# Cdc20 and a Nanobody: Reading an Interface One Swap at a Time

Let me begin with the surface itself. The nanobody covered a patch made of one exposed strand and several loops. A tryptophan, a tyrosine, a leucine and prolines gave it greasy places to rest on, with arginines and glutamates set among them. The target was Cdc20, the cell division cycle protein that activates the anaphase-promoting complex.

Target sequence: MPARPRTTLHEHSAAVKALAWCPWERHLLASGGGTADRCIKFWHGATGASLQSVHTGSQVCGLLWSPSERELLSSHGFSQNELCLWSYPRMTRLREFTGHTARVLHIALSPDGGSVVSAAADETLRFWNVFAPRGAASTRFGSAAHFAAQCGIR

Starting nanobody: QVQLVESGGGLVQAGGSLRLSCAASGFISDDNYIHWYRQAPGKEREWVAAILLLNDNTHYADSVKGRFTISRDNAKNTVYLQMNSLKPEDTAVYYCNVAVLGRGGRTDDYWGQGTQVTVSS

Predicted structure:
């Protein structure tokens, strides 16, 4: 077998800075674009089909899927240096997490899913309670639980 | 429990058409995709099409784009695959599928029993 990519996807208009496979939907991939792009894009990873593109307004430096809810966390740079929690597939902004004073470069999930750590150009690590831990009933904060309860179909 | 039951398969000549149905029972949130997959003898199962229940957005593998159409009837809780301009290479068992995120992060993967489509030359 030749050592080359199975497929190449060219739709982002800046450096692709963020990448995350969804743990609960087969083949669902999210990618995030840099300053000239500012989009989260969704793909069927087996075929390369484009599923959705969402303009966020700021470069997308990190992406992390929830292990327990249909949610995606993104991290950003200028001007707010925020983390943003989205519902999937609606891509509604459920909550923003601010505090970093420079671009949020990386985010990671604890093994039990209860903590997110962010690493930023402000030389800090910050810890957040974003998602429900695996296997726990969750009321981790009001806004995400409120939106889930209002939908009535989930 | 979710159950999926496919129907509508059969034997058809190349260039012909078939419509497959996937009847769902049990609760499926509109946040889910319903997928069609197919598996030819001796080959791996391959993805064919998907529909997002929230807004009926549809997606297709390149091999079927322009020939197959996925749709649904919400009132009947049924997803369809209209297959036109059929080719012998479309011969396979066709499956519908949903992956449901349960409480605590468990993903439950539901498949129907499959329906055979045979396209003769």
């Amino acid at each position: 077998m030749p050592a080359r990519p199975r497929t190449t996807l060219h739709e982002h208009s800046a450096a692709v800075k963020a990448l995350a496979w969804c743990p609960w939907e087969r083949h669902l991939l999210a990618s995030g674009g840099g300053t000239a792009d500012r989009c989260i894009k969704f793909w069927h990873g087996a075929t390369g089909a484009s599923l959705q593109s969402v303009h966020t307004g700021s470069q997308v430096c990190g992406l992390l899927w929830s292990p327990s809810e249909r949610e995606l966390l993104s991290s950003h740079g200028f001007s707010q240096n925020e983390l943003c929690l989205w519902s999937y597939p609606r891509m509604t902004r459920l909550r923003e997490f601010t505090g970093h004073t420079a671009r949020v470069l990386h985010i990671a999930l604890s093994p039990d899913g209860g903590s997110v750590v962010s690493a930023a150009a402000d030389e800090t690590l910050r810890f957040w309670n974003v998602f429900a831990p695996r296997g726990a009933a969750s009321t981790r904060f009001g806004s995400a639980a409120h939106f889930a309860a209002q939908c009535g179909i989930r | 429990q979710v159950q999926l039951v496919e129907s509508g398969g059969g034997l058809v000549q190349a260039g012909g058409s078939l419509r497959l149905s996937c009847a769902a029972s049990g609760f499926i949130s509109d946040d889910n995709y319903i997928h069609w997959y197919r598996q030819a003898p001796g080959k791996e199962r391959e993805w064919v099409a998907a529909i997002l229940l929230l807004n009926d957005n549809t997606h297709y593998a390149d091999s079927v784009k322009g020939r197959f159409t996925i749709s649904r009837d919400n009132a009947k809780n049924t997803v369809y695959l209209q297959m036109n301009s059929l080719k012998p290479e479309d011969t396979a068992v066709y499956y519908c599928n949903v992956a449901v995120l349960g409480r605590g992060g468990r993903t439950d993967d539901y498949w129907g029993q499959g329906t055979q489509v045979t396209v003769s030359s």

Numbering runs straight along each chain as shown, so it is not a standard antibody scheme. All structures and outcomes here were calculated from modelled interfaces; nothing was measured at the bench, and whether any of these designs really binds is unknown.

At the start, the binder's Asp31 and Asp109 formed salt bridges with the target's Arg90 and Arg26. Leu101 packed against the target's Trp24, Ser68, Glu69 and Arg70, while Leu52 and Leu54 rested on its Pro89. Each step below changed the best design so far.

## H59R

The first swap was in CDR2. The binder's His59 packed on the target's Leu51, in the exposed strand. Arginine is longer and positively charged.

Judged against the best design so far, H59R was predicted to confer much diminished binding to the target. The design stayed as it was. The model did not settle on a position for Arg59, so no new contact can be described. One inference is that a full charge was poorly served beside a greasy leucine.

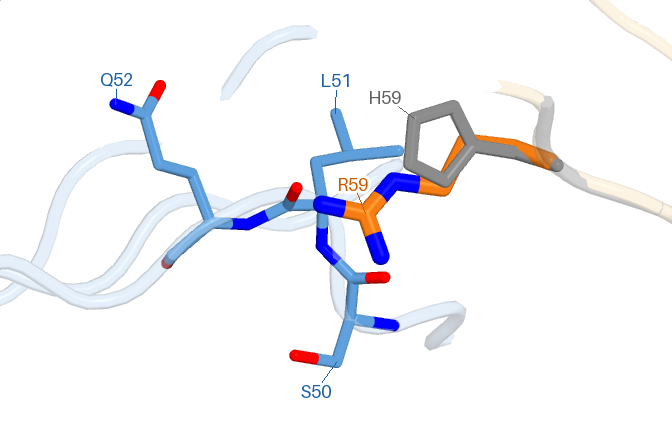
H59R in close-up, with the old side chain gray, the new one orange and the target's Ser50, Leu51 and Gln52 blue. Here and below, any dashes link polar atoms that lie close in one sampled model; the text follows the consensus of the predictions, so the two can differ.

## A99R/G104T/G105M

This step made three swaps in CDR3. Ala99 had light contact with the target's Trp24, Glu25 and Arg70. Gly104 sat near Arg134 and Gly135, and Gly105 near Pro67 and Ser68.

The binder bearing A99R/G104T/G105M was predicted to stick to the target far worse than the best design so far, and it was set aside. None of the three new side chains had a reliable modelled position. Adding this much bulk to a close-fitting loop may have disturbed it, but the step cannot say which swap did the harm.

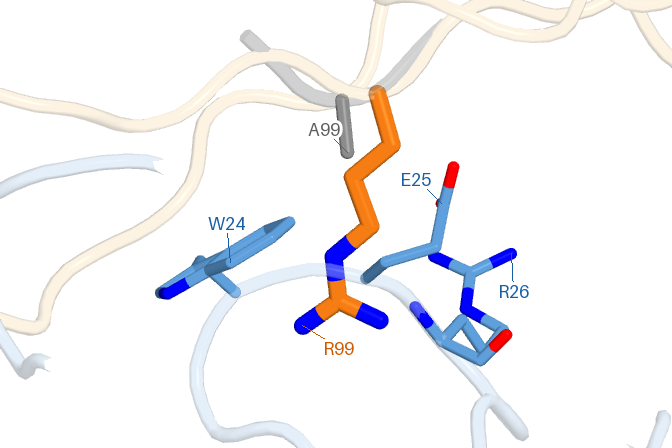
A99R in close-up, with the target's Trp24, Glu25 and Arg26.

## Y33F/A99L

Tyr33, in CDR1, packed on the target's Glu25 and Tyr88 and hydrogen-bonded to Tyr88. Phenylalanine keeps the ring but loses the hydroxyl. In CDR3, Ala99 was again the small residue near Trp24, Glu25 and Arg70, and leucine would extend it.

It would seem, from the predictions, that Y33F/A99L left affinity for the target higher, and both swaps were carried forward. Phe33 still packed on Tyr88, without the hydrogen bond. Leu99 now packed on Glu25 and Arg26, probably because it offered more surface than alanine. The credit belongs to the pair, since neither swap was tested alone here.

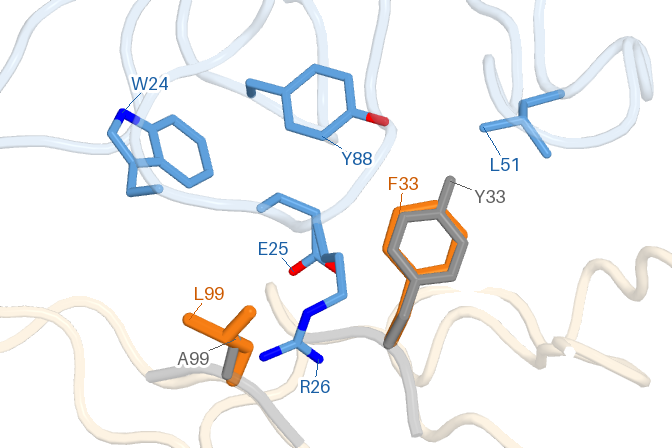
A99L and Y33F in close-up, with the target's Trp24, Glu25, Arg26, Leu51 and Tyr88.

## H59Y

Back in CDR2, His59 packed on the target's Leu51, and its side chain hydrogen-bonded to the backbone of Ser50. Tyrosine brings a larger aromatic ring and keeps a polar group.

Entry note: the H59Y variant of this binder was predicted to bind the target more tightly than the best design so far, and it became the new best. Tyr59 still packed on Leu51, and its side chain now hydrogen-bonded to that residue's backbone. The likely gain was a broader, uncharged ring against the leucine.

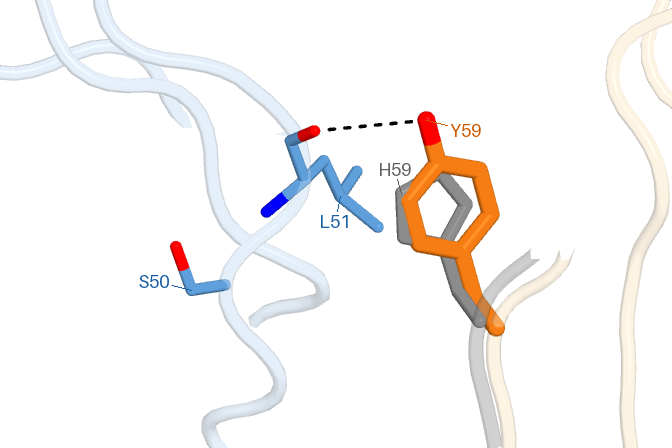
H59Y in close-up, with the target's Ser50 and Leu51.

## T107F

Thr107, late in CDR3, made only slight contact with the target's Trp24. Phenylalanine would put a large aromatic ring there.

As long as T107F was included, the binder was expected to underperform the best design so far by a wide margin, so Thr107 stayed. Yet Phe107 packed on Trp24, Ser68, Glu69 and Arg70, more of the target than threonine had reached. The costs appeared nearby: Leu99 moved off Glu25 and Arg26 and onto Trp24, and the binder's Trp47 lost its packing on Ala49. A plausible reading is that the ring was too bulky for its neighbors.

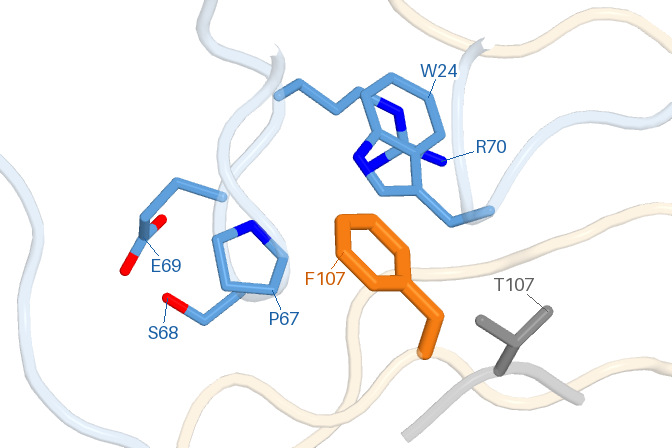
T107F in close-up, with the target's Trp24, Pro67, Ser68, Glu69 and Arg70.

## G105N

Gly105 lay lightly against the target's Pro67 and Ser68. Asparagine adds a modest polar side chain.

The G105N substitution was predicted to reduce affinity for the target greatly, and glycine was kept. On paper the new residue did well: Asn105 packed on Pro67 and Ser68, and its side chain hydrogen-bonded to their backbone. Elsewhere, though, Gly104 lost a backbone-to-backbone hydrogen bond with the target's Gly135, and Trp47 lost its packing on Ala49. It may be that even a modest side chain crowded this spot.

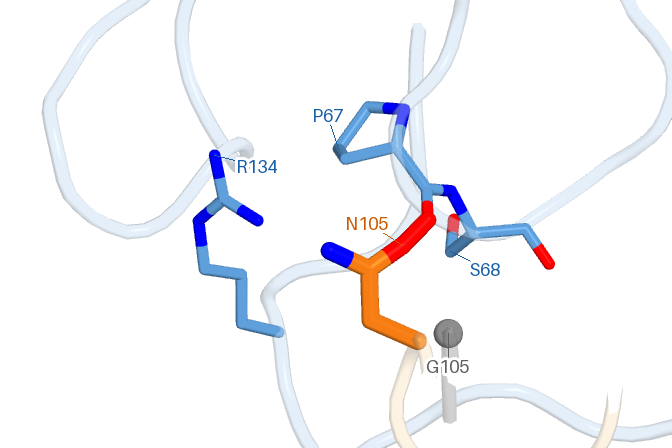
G105N in close-up, with the target's Pro67, Ser68 and Arg134.

## L52S/V100Y

Leu52, in CDR2, packed on the target's Pro89. Val100, in CDR3, only grazed Arg70. This step made the first residue small and polar and the second large and aromatic.

Judged against the best design so far, L52S/V100Y was predicted to confer much diminished binding to the target, and neither swap was kept. Neither new side chain was placed with confidence. Serine offers Pro89 less greasy surface than leucine, which may have contributed, but the two effects cannot be separated.

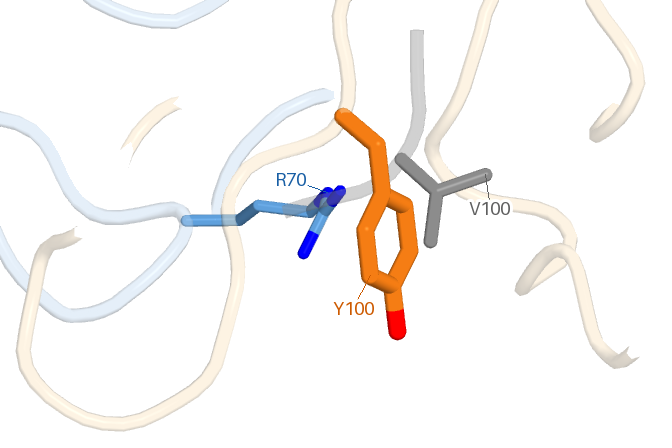
V100Y in close-up, with the target's Arg70.

## Y59F/L99P

Tyr59 packed on the target's Leu51 and hydrogen-bonded to its backbone; phenylalanine would give up that bond. Leu99 packed on Glu25 and Arg26, and proline would replace it with a short, rigid ring.

The binder bearing Y59F/L99P was predicted to stick to the target far worse than the best design so far, which therefore stood. Phe59 kept its packing on Leu51. Pro99 kept Glu25 but lost Arg26, while its backbone gained a hydrogen bond to Arg70 and Thr107 came to pack on Trp24. Proline's rigidity may have upset the loop, though this step alone does not prove it.

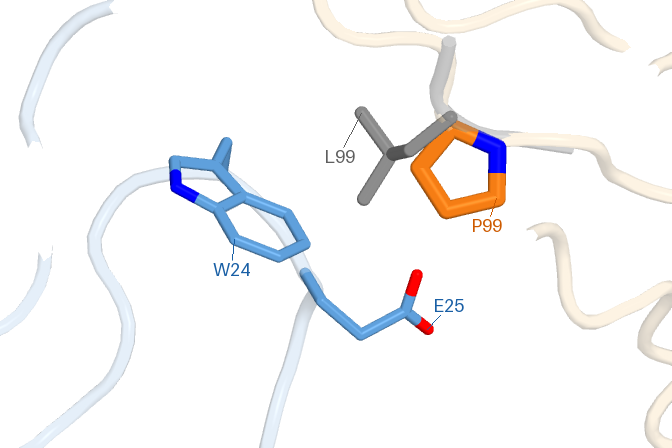
L99P in close-up, with the target's Trp24 and Glu25.

## Y59F

Here the CDR2 swap stood alone. Tyr59 packed on the target's Leu51, and its side chain hydrogen-bonded to that residue's backbone.

It would seem that Y59F left predicted affinity for the target about where it was, and the design kept its tyrosine. Phe59 packed on Leu51 without the hydrogen bond. The inference is that the ring mattered more than the hydroxyl. It also casts suspicion on L99P for most of the previous step's loss.

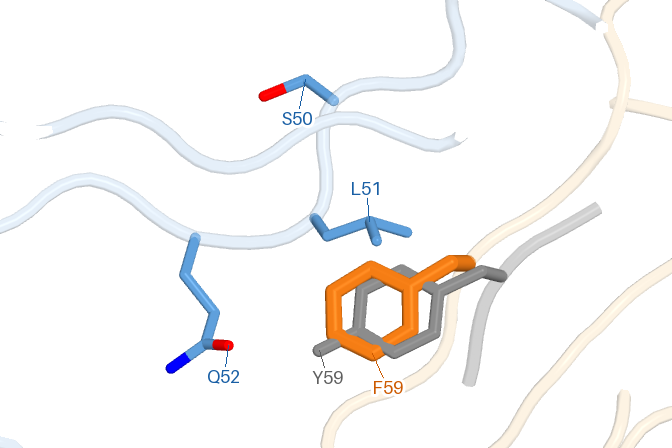
Y59F in close-up, with the target's Ser50, Leu51 and Gln52.

## G105I

Gly105 was still lying lightly against the target's Pro67 and Ser68. Isoleucine is greasy and branched close to the backbone.

Entry note: the G105I variant of this binder was predicted to bind the target far less tightly than the best design so far, so the glycine remained. Ile105 had no dependable modelled position. With polar asparagine also disfavored here, the trouble may lie in having a side chain at all.

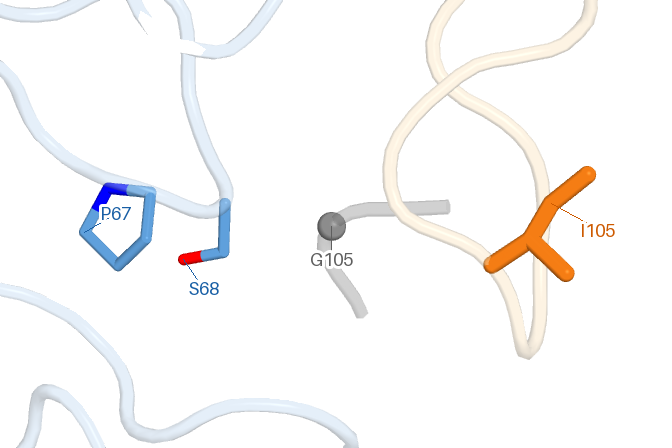
G105I in close-up, with the target's Pro67 and Ser68.

## L99N

Leu99 packed on the target's Glu25 and Arg26. Asparagine is polar and has less greasy surface.

As long as L99N was included, the binder was expected to underperform the best design so far, a plain loss rather than a large one. Leucine was retained. Asn99 had only faint contact with Trp24, Glu25, Arg26 and Arg70. Leucine's greasy bulk was probably what this position missed, and this time no other swap clouds the comparison.

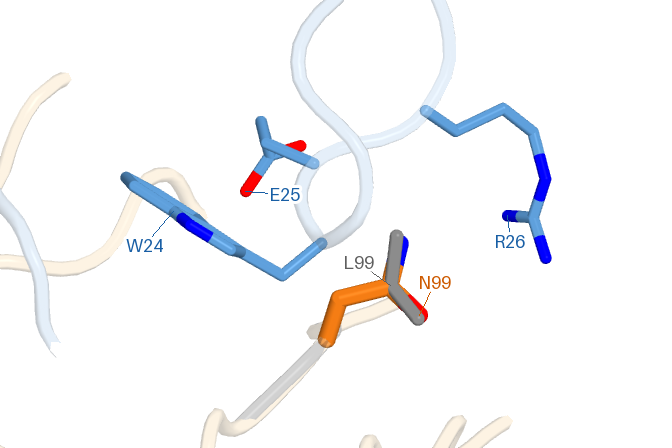
L99N in close-up, with the target's Trp24, Glu25 and Arg26.

## L101E

Leu101 packed on four target residues: Trp24, Ser68, Glu69 and Arg70. Glutamate would put a negative charge in their midst.

The L101E substitution was predicted to reduce affinity for the target greatly, and the design went on with Leu101. The model gave no trustworthy position for Glu101. A likely reason is that a charged group is a poor replacement for leucine against Trp24, with the target's own Glu69 close by.

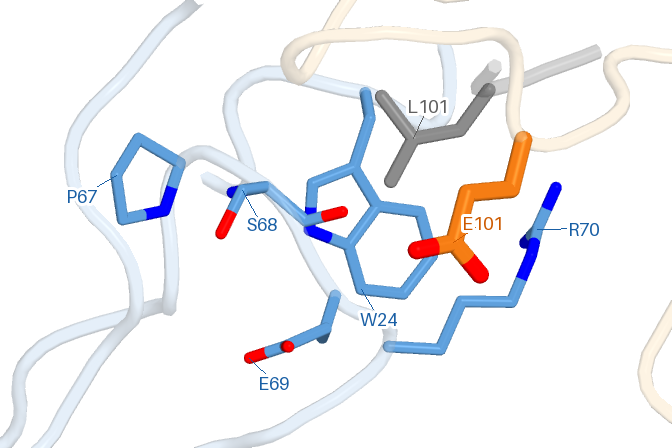
L101E in close-up, with the target's Trp24, Pro67, Ser68, Glu69 and Arg70.

## L52F/L101D/G105E

Three contacts changed together. Leu52 packed on the target's Pro89, Leu101 on Trp24, Ser68, Glu69 and Arg70, and Gly105 lightly touched Pro67 and Ser68.

Judged against the best design so far, L52F/L101D/G105E was predicted to confer much diminished binding to the target, and all three swaps were dropped. None of the new side chains was confidently placed. Two added negative charges near Glu69 may have hurt, but the blame cannot be divided, and L52F remains untested by itself.

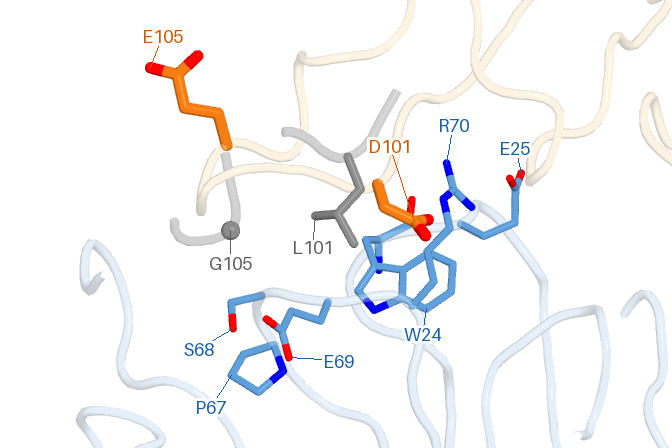
L101D and G105E in close-up, with the target's Trp24, Glu25, Pro67, Ser68, Glu69 and Arg70.

## N57S/Y59F/T107V

Asn57, in CDR2, had no steady contact with the target. Tyr59 packed on Leu51 and hydrogen-bonded to its backbone. Thr107 made slight contact with Trp24, and valine is similar in size but greasier.

The binder bearing N57S/Y59F/T107V was predicted to stick to the target better than the best design so far, and all three swaps were carried forward. Ser57 still had no steady contact, Phe59 kept its packing on Leu51, and Val107 now packed on Trp24. Y59F had been neutral alone, so T107V is a reasonable candidate for the gain, but N57S was never isolated.

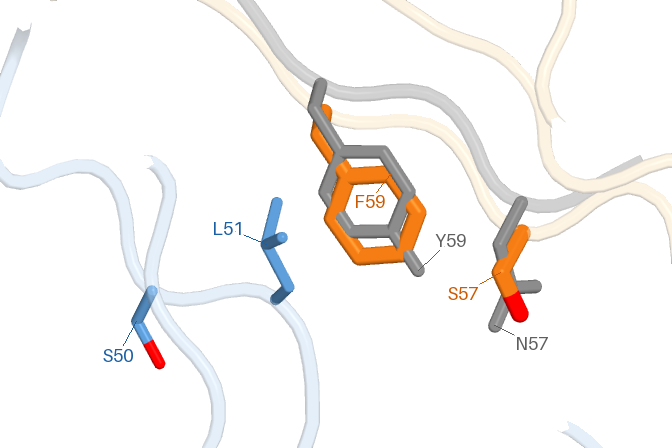
Y59F and N57S in close-up, with the target's Ser50 and Leu51.

## F33Y/F59R

Phe33 packed on the target's Glu25 and Tyr88, and Phe59 on Leu51. This step restored tyrosine at the first position and put arginine at the second.

It would seem that F33Y/F59R left predicted affinity for the target far lower, and both phenylalanines stayed. Tyr33 packed on Tyr88 and hydrogen-bonded to it. Arg59 packed on Ser50 and Leu51, and its side chain hydrogen-bonded to their backbone. Asp31, however, lost its backbone hydrogen bond to Arg70. Arginine's charge is the likelier burden, given H59R, but the pair was not separated.

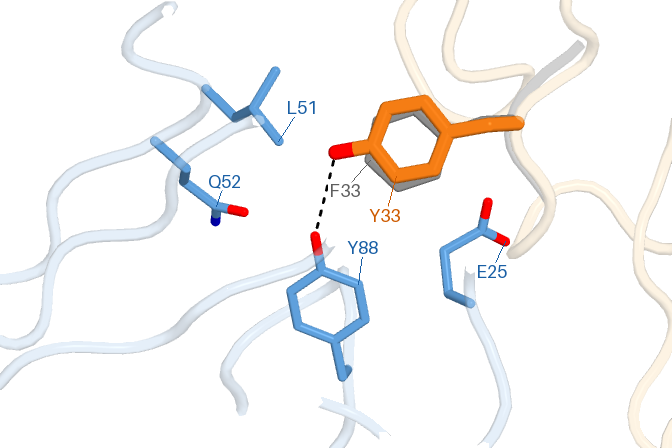
F33Y in close-up, with the target's Glu25, Leu51, Gln52 and Tyr88.

## The design that came through

The overall best was the design from the N57S/Y59F/T107V step. Against the starting nanobody it carried Y33F, N57S, H59F, A99L and T107V, and it was predicted to bind far better.

Final nanobody: QVQLVESGGGLVQAGGSLRLSCAASGFISDDNFIHWYRQAPGKEREWVAAILLLNDSTFYADSVKGRFTISRDNAKNTVYLQMNSLKPEDTAVYYCNVLVLGRGGRVDDYWGQGTQVTVSS

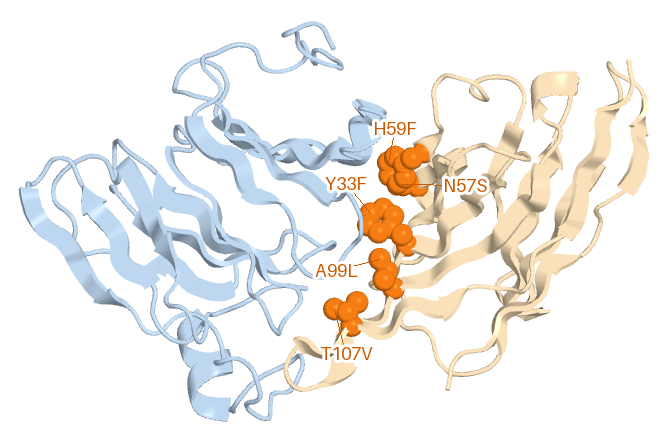
The whole final complex, with the target pale blue, the binder pale orange and the side chains that differ from the start shown as orange spheres.

## What this target wants from a binder

The predictions favor a greasy core with charges at its edges. Binder position 101 should keep leucine against the target's Trp24; glutamate there was strongly disfavored. Position 99 favors leucine over asparagine, and proline looks risky. Position 59 wants an uncharged aromatic ring on Leu51, with or without a hydroxyl, and not arginine.

Position 107 sits beside Trp24 and has limited room: phenylalanine was too much, while valine belonged to a winning set. Position 105 favors glycine, even over side chains that gain contacts. Leucine at 52 is the safer choice on Pro89, though its replacements were only tried in company. Phenylalanine at 33 served well, but its own share is unknown.

Around that core, the models keep Asp31 paired with the target's Arg90 and Asp109 with Arg26. Those acids were never varied, so their value is inferred from the contacts alone. The broadest lesson is that a new contact is not automatically a gain: T107F and G105N both added some, and both were predicted to bind far worse.